# Mutating a helical minibinder against a Variovorax FHA domain protein

## The starting interface

The starting design is an 83-residue, three-helix minibinder directed at an FHA domain-containing protein from an unclassified Variovorax.

Target: MKRSLLRLDEGLSRLIVFSGAHALLGRDGVCDVVVSDTSVSRQHACIEMPDDAPAAIRDLHSLNGVFVNERLVDERQALQHLDVLKIGKTRFRFFEVESYRDSDLMISSS

Starting binder: MSKKEEDVLEALREIVKDSNELLEELVIEALEEGIDVDEEFFEKLRKVQEKILEKVLKALEKKFGLSKEERKRVMKEIKKELQ

Folding the sequences together gives this model.
């Protein structure tokens, strides 16, 4: 599975492609996705991206919460392709697609 | 800020909004077709977007008759918004 976020704020859009099993989102510069919005906690949320299971977003006890498709997350929420995430005032489109090689998928699915 | 400056800024904001939506549609469609969309690919599209915005600003400057000083203020404001 290949997973990415497209930032949807009023500025210029930015694509972030994930390569690890986890991504930390927050205002702190150590985060994998840094959001310079004062309504975002320093370490606001974590996206979990296991190879063989659905991705999920976890609220790390943020001040203002985590939203998926405009609904408040209660600790953890599974993510689907095209979900809209929101932390503070910043929104993202979530993408999840299979990482295909020419022979691999067709053999497996058929 | 003058009415000319506000009108130019509003036009630029609309083009930014519309072009951001177009970039999102392109990513969705590319992924649907099995095209690998990485950060380098997206940045090439974003650089084209930036060049379009620069040309649009120049066209709007001529249309509205912006002075050199008015153009500097408009450019400063839009750059701040694109951060």
């Amino acid at each position: 599975m290949k997973r990415s976020l497209l930032r949807l704020d009023e500025g210029l859009s930015r694509l972030i492609v994930f390569s690890g099993a986890h991504a930390l989102l927050g205002r702190d510069g150590v985060c994998d996705v840094v959001v310079s919005d004062t309504s975002v906690s320093r370490q606001h949320a974590c996206i979990e991206m296991p190879d063989d299971a659905p991705a999920a977003i976890r609220d790390l006890h943020s001040l203002n919460g985590v939203f998926v498709n405009e609904r408040l997350v209660d600790e953890r929420q599974a993510l689907q392709h095209l979900d809209v995430l929101k932390i503070g005032k910043t929104r993202f489109r979530f993408f999840e697609v299979e990482s295909y090689r020419d022979s691999d998928l067709m053999i497996s699915s058929s | 800020m003058s009415k000319k400056e506000e009108d130019v800024l509003e036009a630029l904001r609309e083009i930014v909004k519309d072009s951001n939506e177009l970039l999102e549609e392109l990513v969705i469609e590319a992924l649907e077709e099995g095209i690998d969309v990485d950060e380098e690919f997206f940045e090439k599209l974003r650089k084209v977007q930036e060049k379009i915005l620069e040309k649009v600003l120049k066209a709007l400057e001529k249309k509205f008759g912006l002075s050199k000083e008015e153009r500097k203020r408009v450019m400063k404001e839009i750059k701040k918004e694109l951060q």

All structures and outcomes here come from computational prediction, and none has been tested experimentally.

Binder helix 1 lies across the target's strands, with V27, I28 and L31 against target F95. Its E24 forms a salt bridge with target R93, and its N20 hydrogen-bonds to target G11 and S13. In the following loop, binder D36 and V37 hold target K2. Helix 2 places E39 at target V17, F42 against target L6 and S13 to L15, and R46, Q49 and E50 around target L12. From helix 3, binder L82 meets target G11 and L12.

Each candidate is made from, and compared with, the best design so far, called the incumbent. All mutations are in the binder.

## The loop beside target K2

The first candidate carries E29R, D36E and F41L. Toward the target, it is predicted to be neither stronger nor weaker, so the starting design remains the incumbent. The longer E36 keeps the salt bridge with target K2, suggesting that either acid can serve here. Positions 29 and 41 have no persistent target contact before or after.

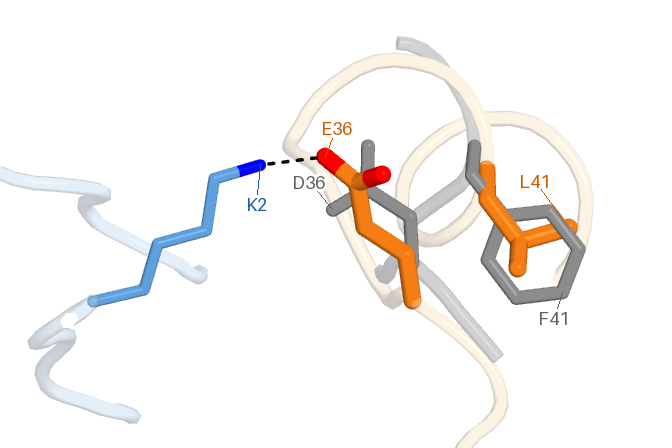
D36E and F41L are shown with target K2, with old side chains in gray, new ones in orange and target residues in blue. Throughout, dashed lines are the polar contacts of just the one model drawn; the text goes by what most predictions agree on, which may be fewer bonds.

The model estimates that D36N with Q83I greatly diminishes binding. Asparagine keeps aspartate's shape but lacks the charge that pairs with target K2, a plausible cause since Q83 only grazes target R7. The candidate cannot be placed reliably on the target, so its contacts are unknown.

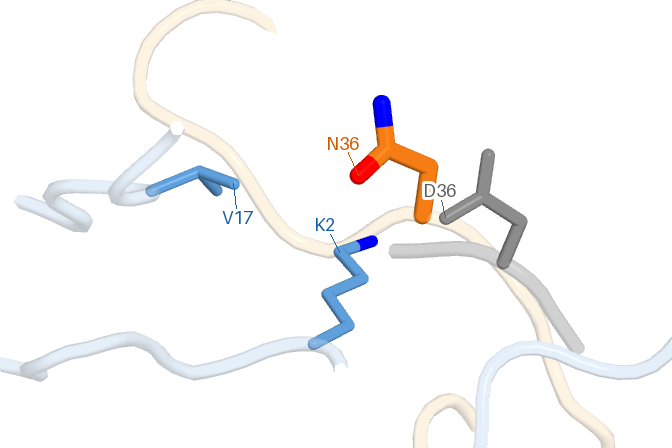
D36N is overlaid on the incumbent's pose beside target K2 and V17.

## The helices across the target's strands

E24T, E39R and F42L, when placed in the incumbent, appear highly unfavorable to predicted binding. No dependable pose emerges. Threonine cannot reproduce the salt bridge to target R93, arginine reverses the charge beside target V17, and leucine offers less surface than the ring lying on target L6 and L15. Any of these could be responsible.

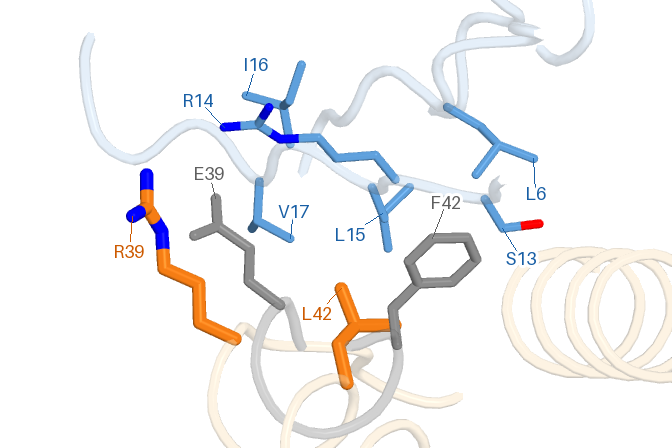
F42L and E39R are shown with target L6 and S13 through V17.

For L31A, E39K, F41Y and E54R, the prediction is a major setback. Binder positions 41 and 54 have no lasting target contact in the incumbent. Suspicion therefore falls on A31, probably too short to cover target F95 and V97, and on the positive charge at 39, although the binding mode is unresolved.

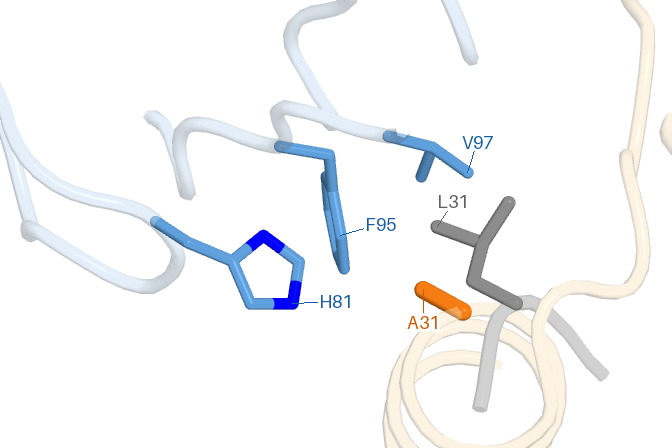
L31A is shown with target H81, F95 and V97.

The next candidate combines E24N, I28L, F42Y and E50K. It is computed to be much the weaker binder, with no settled pose. The acid facing target R93 is removed, the branching changes against target L82 and F95, a hydroxyl is added near target L6 and L15, and a positive charge arrives beside target L12. These effects cannot be separated.

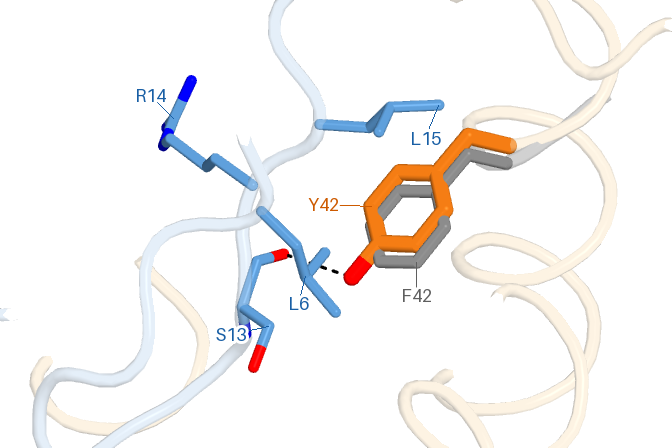
F42Y is shown with target L6, S13, R14 and L15.

The model estimates that E39R, R46H and E50R together sharply reduce binding. They replace helix 2 residues that touch target V17 and L12, and leave the placement uncertain. Turning two acids into arginines may be unfavorable near target K2 and R14.

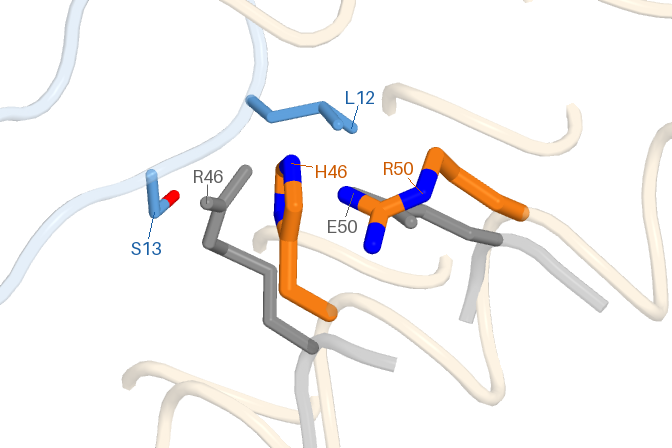
R46H and E50R are overlaid on the incumbent's pose beside target L12 and S13.

Introducing L31A, D36E, V37L and E50D appears very unfavorable to predicted binding. D36E was tolerated earlier, which points toward the other mutations. A31 again takes bulk away from target F95 and V97, L37 may disturb the backbone hydrogen bond to target K2, and D50 has less reach toward target L12. No reliable pose is available to check this.

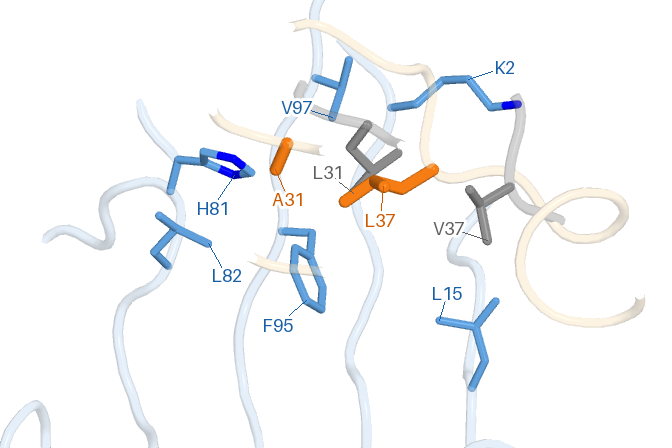
V37L and L31A are shown with target K2, L15, H81, L82, F95 and V97.

## The binder's body and the hydrophobic patches

For L12M with V56A, the prediction is an improvement, and this candidate becomes the incumbent. Neither binder position contacts the target steadily, before or after, so contacts do not explain the gain. A change in how the helices pack together is one possibility.

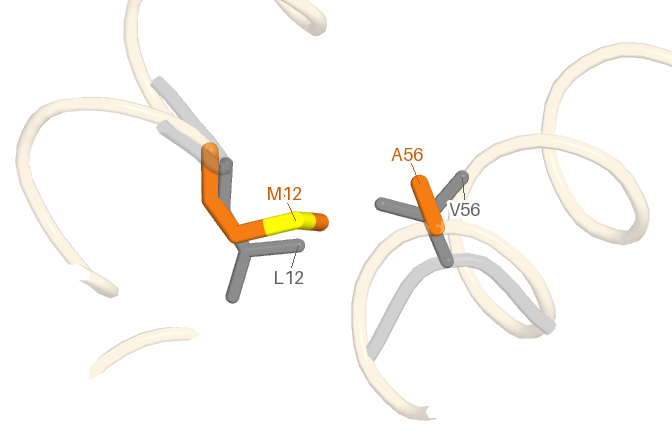
Binder mutations L12M and V56A are shown, with no target residue near enough to draw.

A candidate with E24D, F42L and L53F is built next. It is predicted to bind far more weakly and has no trustworthy pose. Aspartate keeps the charge but may fall short of target R93, L42 again removes the ring, and F53 adds bulk where leucine only brushes target L12.

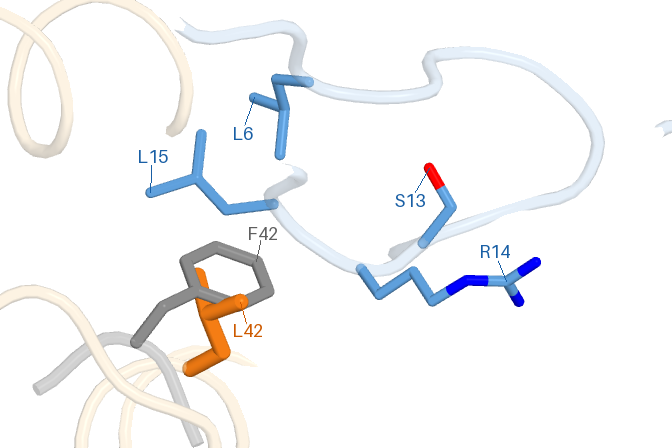
F42L is shown with target L6, S13, R14 and L15.

The model estimates that L26A, L31F, E39Q and E81S together boost binding, and all four pass into the new incumbent. F31 keeps target F95 and V97 and also reaches target H81, as might be expected of a larger, flat side chain. Q39 still rests on target V17, but its hydrogen bond moves from that residue's backbone to the backbone of target L15. Binder S81 gains a backbone-to-backbone hydrogen bond with target G11, while position 26 stays out of contact. No single mutation can be credited.

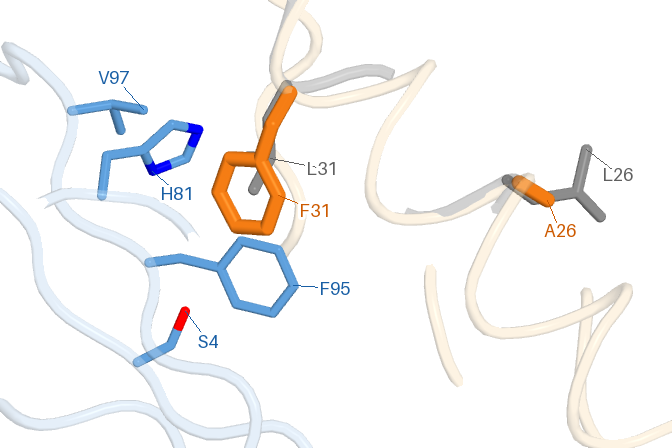
L31F and L26A are shown with target S4, H81, F95 and V97.

The combination of V16Y, V27K, F31W and Q39M appears strongly unfavorable to predicted binding. Lysine puts a charge against target F95, and methionine cannot replace glutamine's side-chain hydrogen bonding. Tryptophan may overfill the site at target H81 and V97, and tyrosine may crowd target G11 and L12. With the pose undetermined, these remain inferences.

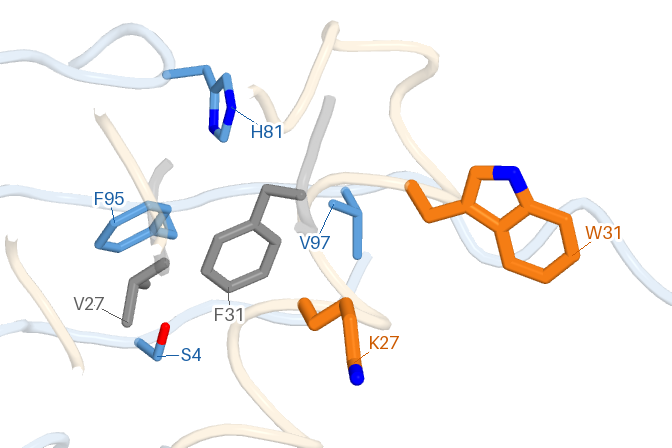
F31W and V27K are shown with target S4, H81, F95 and V97.

For V37T, D38E and E50D, the prediction is a severe setback. The size of the loss is surprising, since binder D38 only skims target K2, L15 and V17, E50 only skims target L12, and V37 bonds through its backbone. The loop may be sensitive to small changes, but no clear pose shows how.

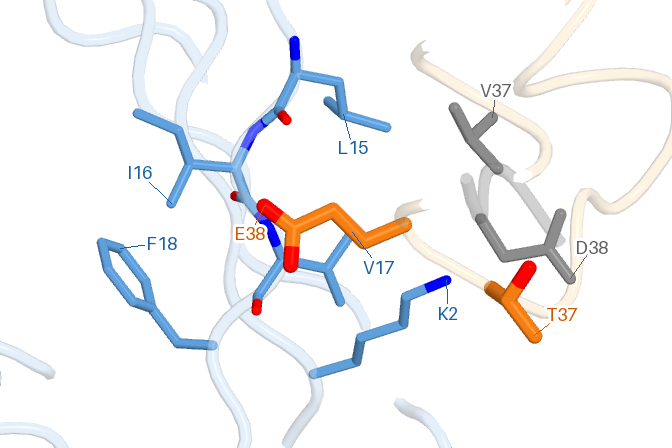
D38E and V37T are overlaid on the incumbent's pose beside target K2 and L15 through F18.

## Around target L12 and the adjoining strands

The candidate carrying R46Y and E50Y is predicted to bind about as well as the incumbent, and it is not carried forward. Y46 still lies against target L12 and adds packing and a hydrogen bond with target R14, but loses arginine's bond to the backbone of target S13. Y50 remains marginal, while binder L53 settles onto target L12. The gains and losses may cancel.

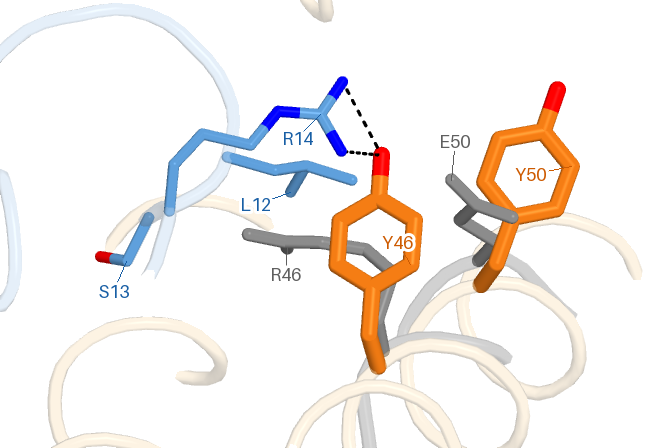
R46Y and E50Y are shown with target L12, S13 and R14.

The model estimates that F42D with R46H greatly weakens binding. D42 forms a salt bridge with target R14 and a hydrogen bond to the backbone of target L15, but loses the packing on target L6. H46 retains arginine's contacts and adds target R14. Elsewhere, binder Q49 gains packing on target L12 and Q39 loses it on target V17. New polar contacts apparently cannot replace the ring's hydrophobic coverage, though H46 may share the blame.

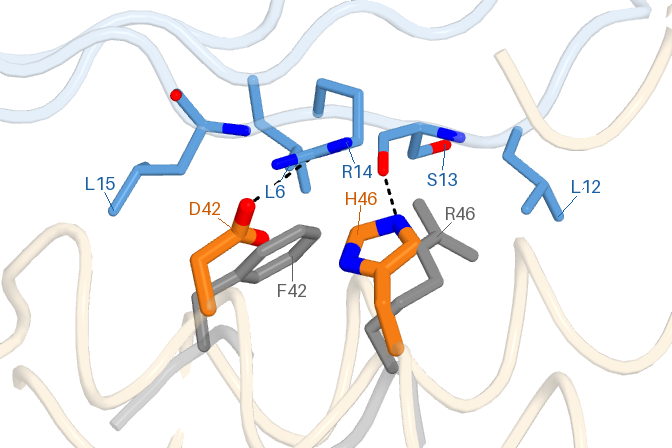
F42D and R46H are shown with target L6 and L12 through L15.

Together, N20A, F31N and E50G appear highly unfavorable to predicted binding. A20 loses the hydrogen bonds to the backbone of target G11 and S13. The small, polar N31 keeps target V97 but gives up H81 and F95. G50 loses a faint contact with target L12 and may destabilize the helix, and binder Q39 no longer rests on target V17.

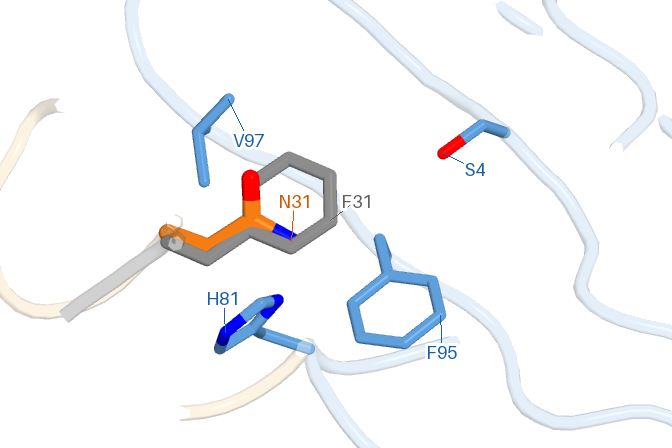
F31N is shown with target S4, H81, F95 and V97.

For V27E, V37A, F42M and R46H, the prediction is a large setback. The model finds no convincing placement. Likely liabilities include an acid against target F95, a smaller side chain in the loop that holds target K2, and a flexible chain replacing the ring on target L6 and L15. Histidine at 46 is again not tested alone.

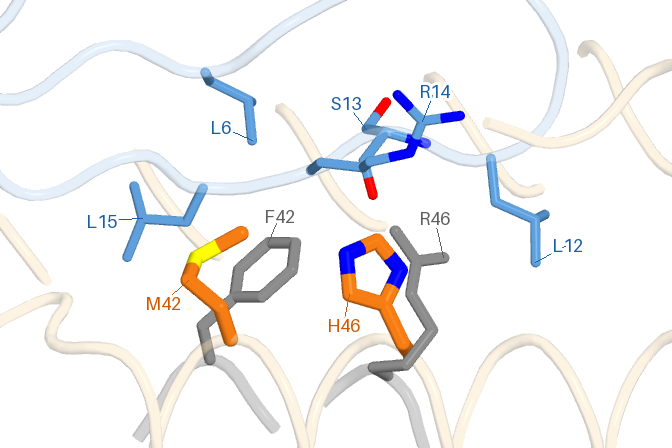
F42M and R46H are overlaid on the incumbent's pose beside target L6 and L12 through L15.

Another candidate introduces R46Q, E50L and S81E. It is predicted to be the stronger binder and becomes the incumbent. Q46 keeps the packing on target L12 and the hydrogen bond to the backbone of target S13, without a positive charge near target R14. L50 turns a glancing contact with target L12 into real packing, a natural pairing of leucines. The gain comes even though restoring binder E81 removes the backbone bond to target G11 and binder Q39 loses its packing on target V17.

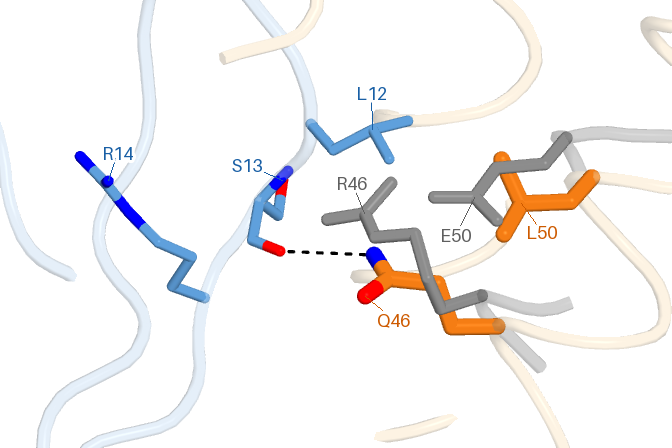
R46Q and E50L are shown with target L12, S13 and R14.

## The assembled complex

This incumbent is the best design overall, with a confidently modelled interface and far better predicted binding than the start. It carries L12M, L26A, L31F, E39Q, R46Q, E50L and V56A.

Final binder: MSKKEEDVLEAMREIVKDSNELLEEAVIEAFEEGIDVDQEFFEKLQKVQLKILEKALKALEKKFGLSKEERKRVMKEIKKELQ

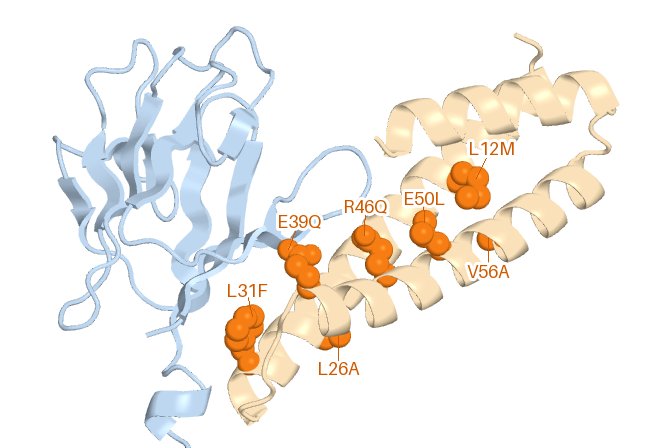
The final complex is shown with the target in pale blue, the binder in pale orange and side chains that differ from the start as orange spheres.

## What the target wants

The predictions favor hydrophobic coverage of the target's strands, although mutations were always tested in groups and individual preferences are inferred. Binder V27, I28 and F31 cover the patch around target F95, and F42 covers target L6 and L15. Every candidate replacing F42 fares far worse, as do those with a charge at 27 or with alanine, asparagine or tryptophan at 31. Target L12 is met by binder Q46, L50 and L82.

Around this packing, the predictions favor glutamate at binder position 24 for target R93, an acid at 36 for target K2, and valine at 37. The amides N20, Q39 and Q46 suit the exposed backbone of target G11, S13 and L15. They argue against positive charges at binder positions 39 and 50, aspartate or glycine at 50, histidine at 46, and trading hydrophobic coverage for extra polar bonds. Positions away from the target also deserve attention, since M12 and A56 together improve predicted binding without steadily touching it.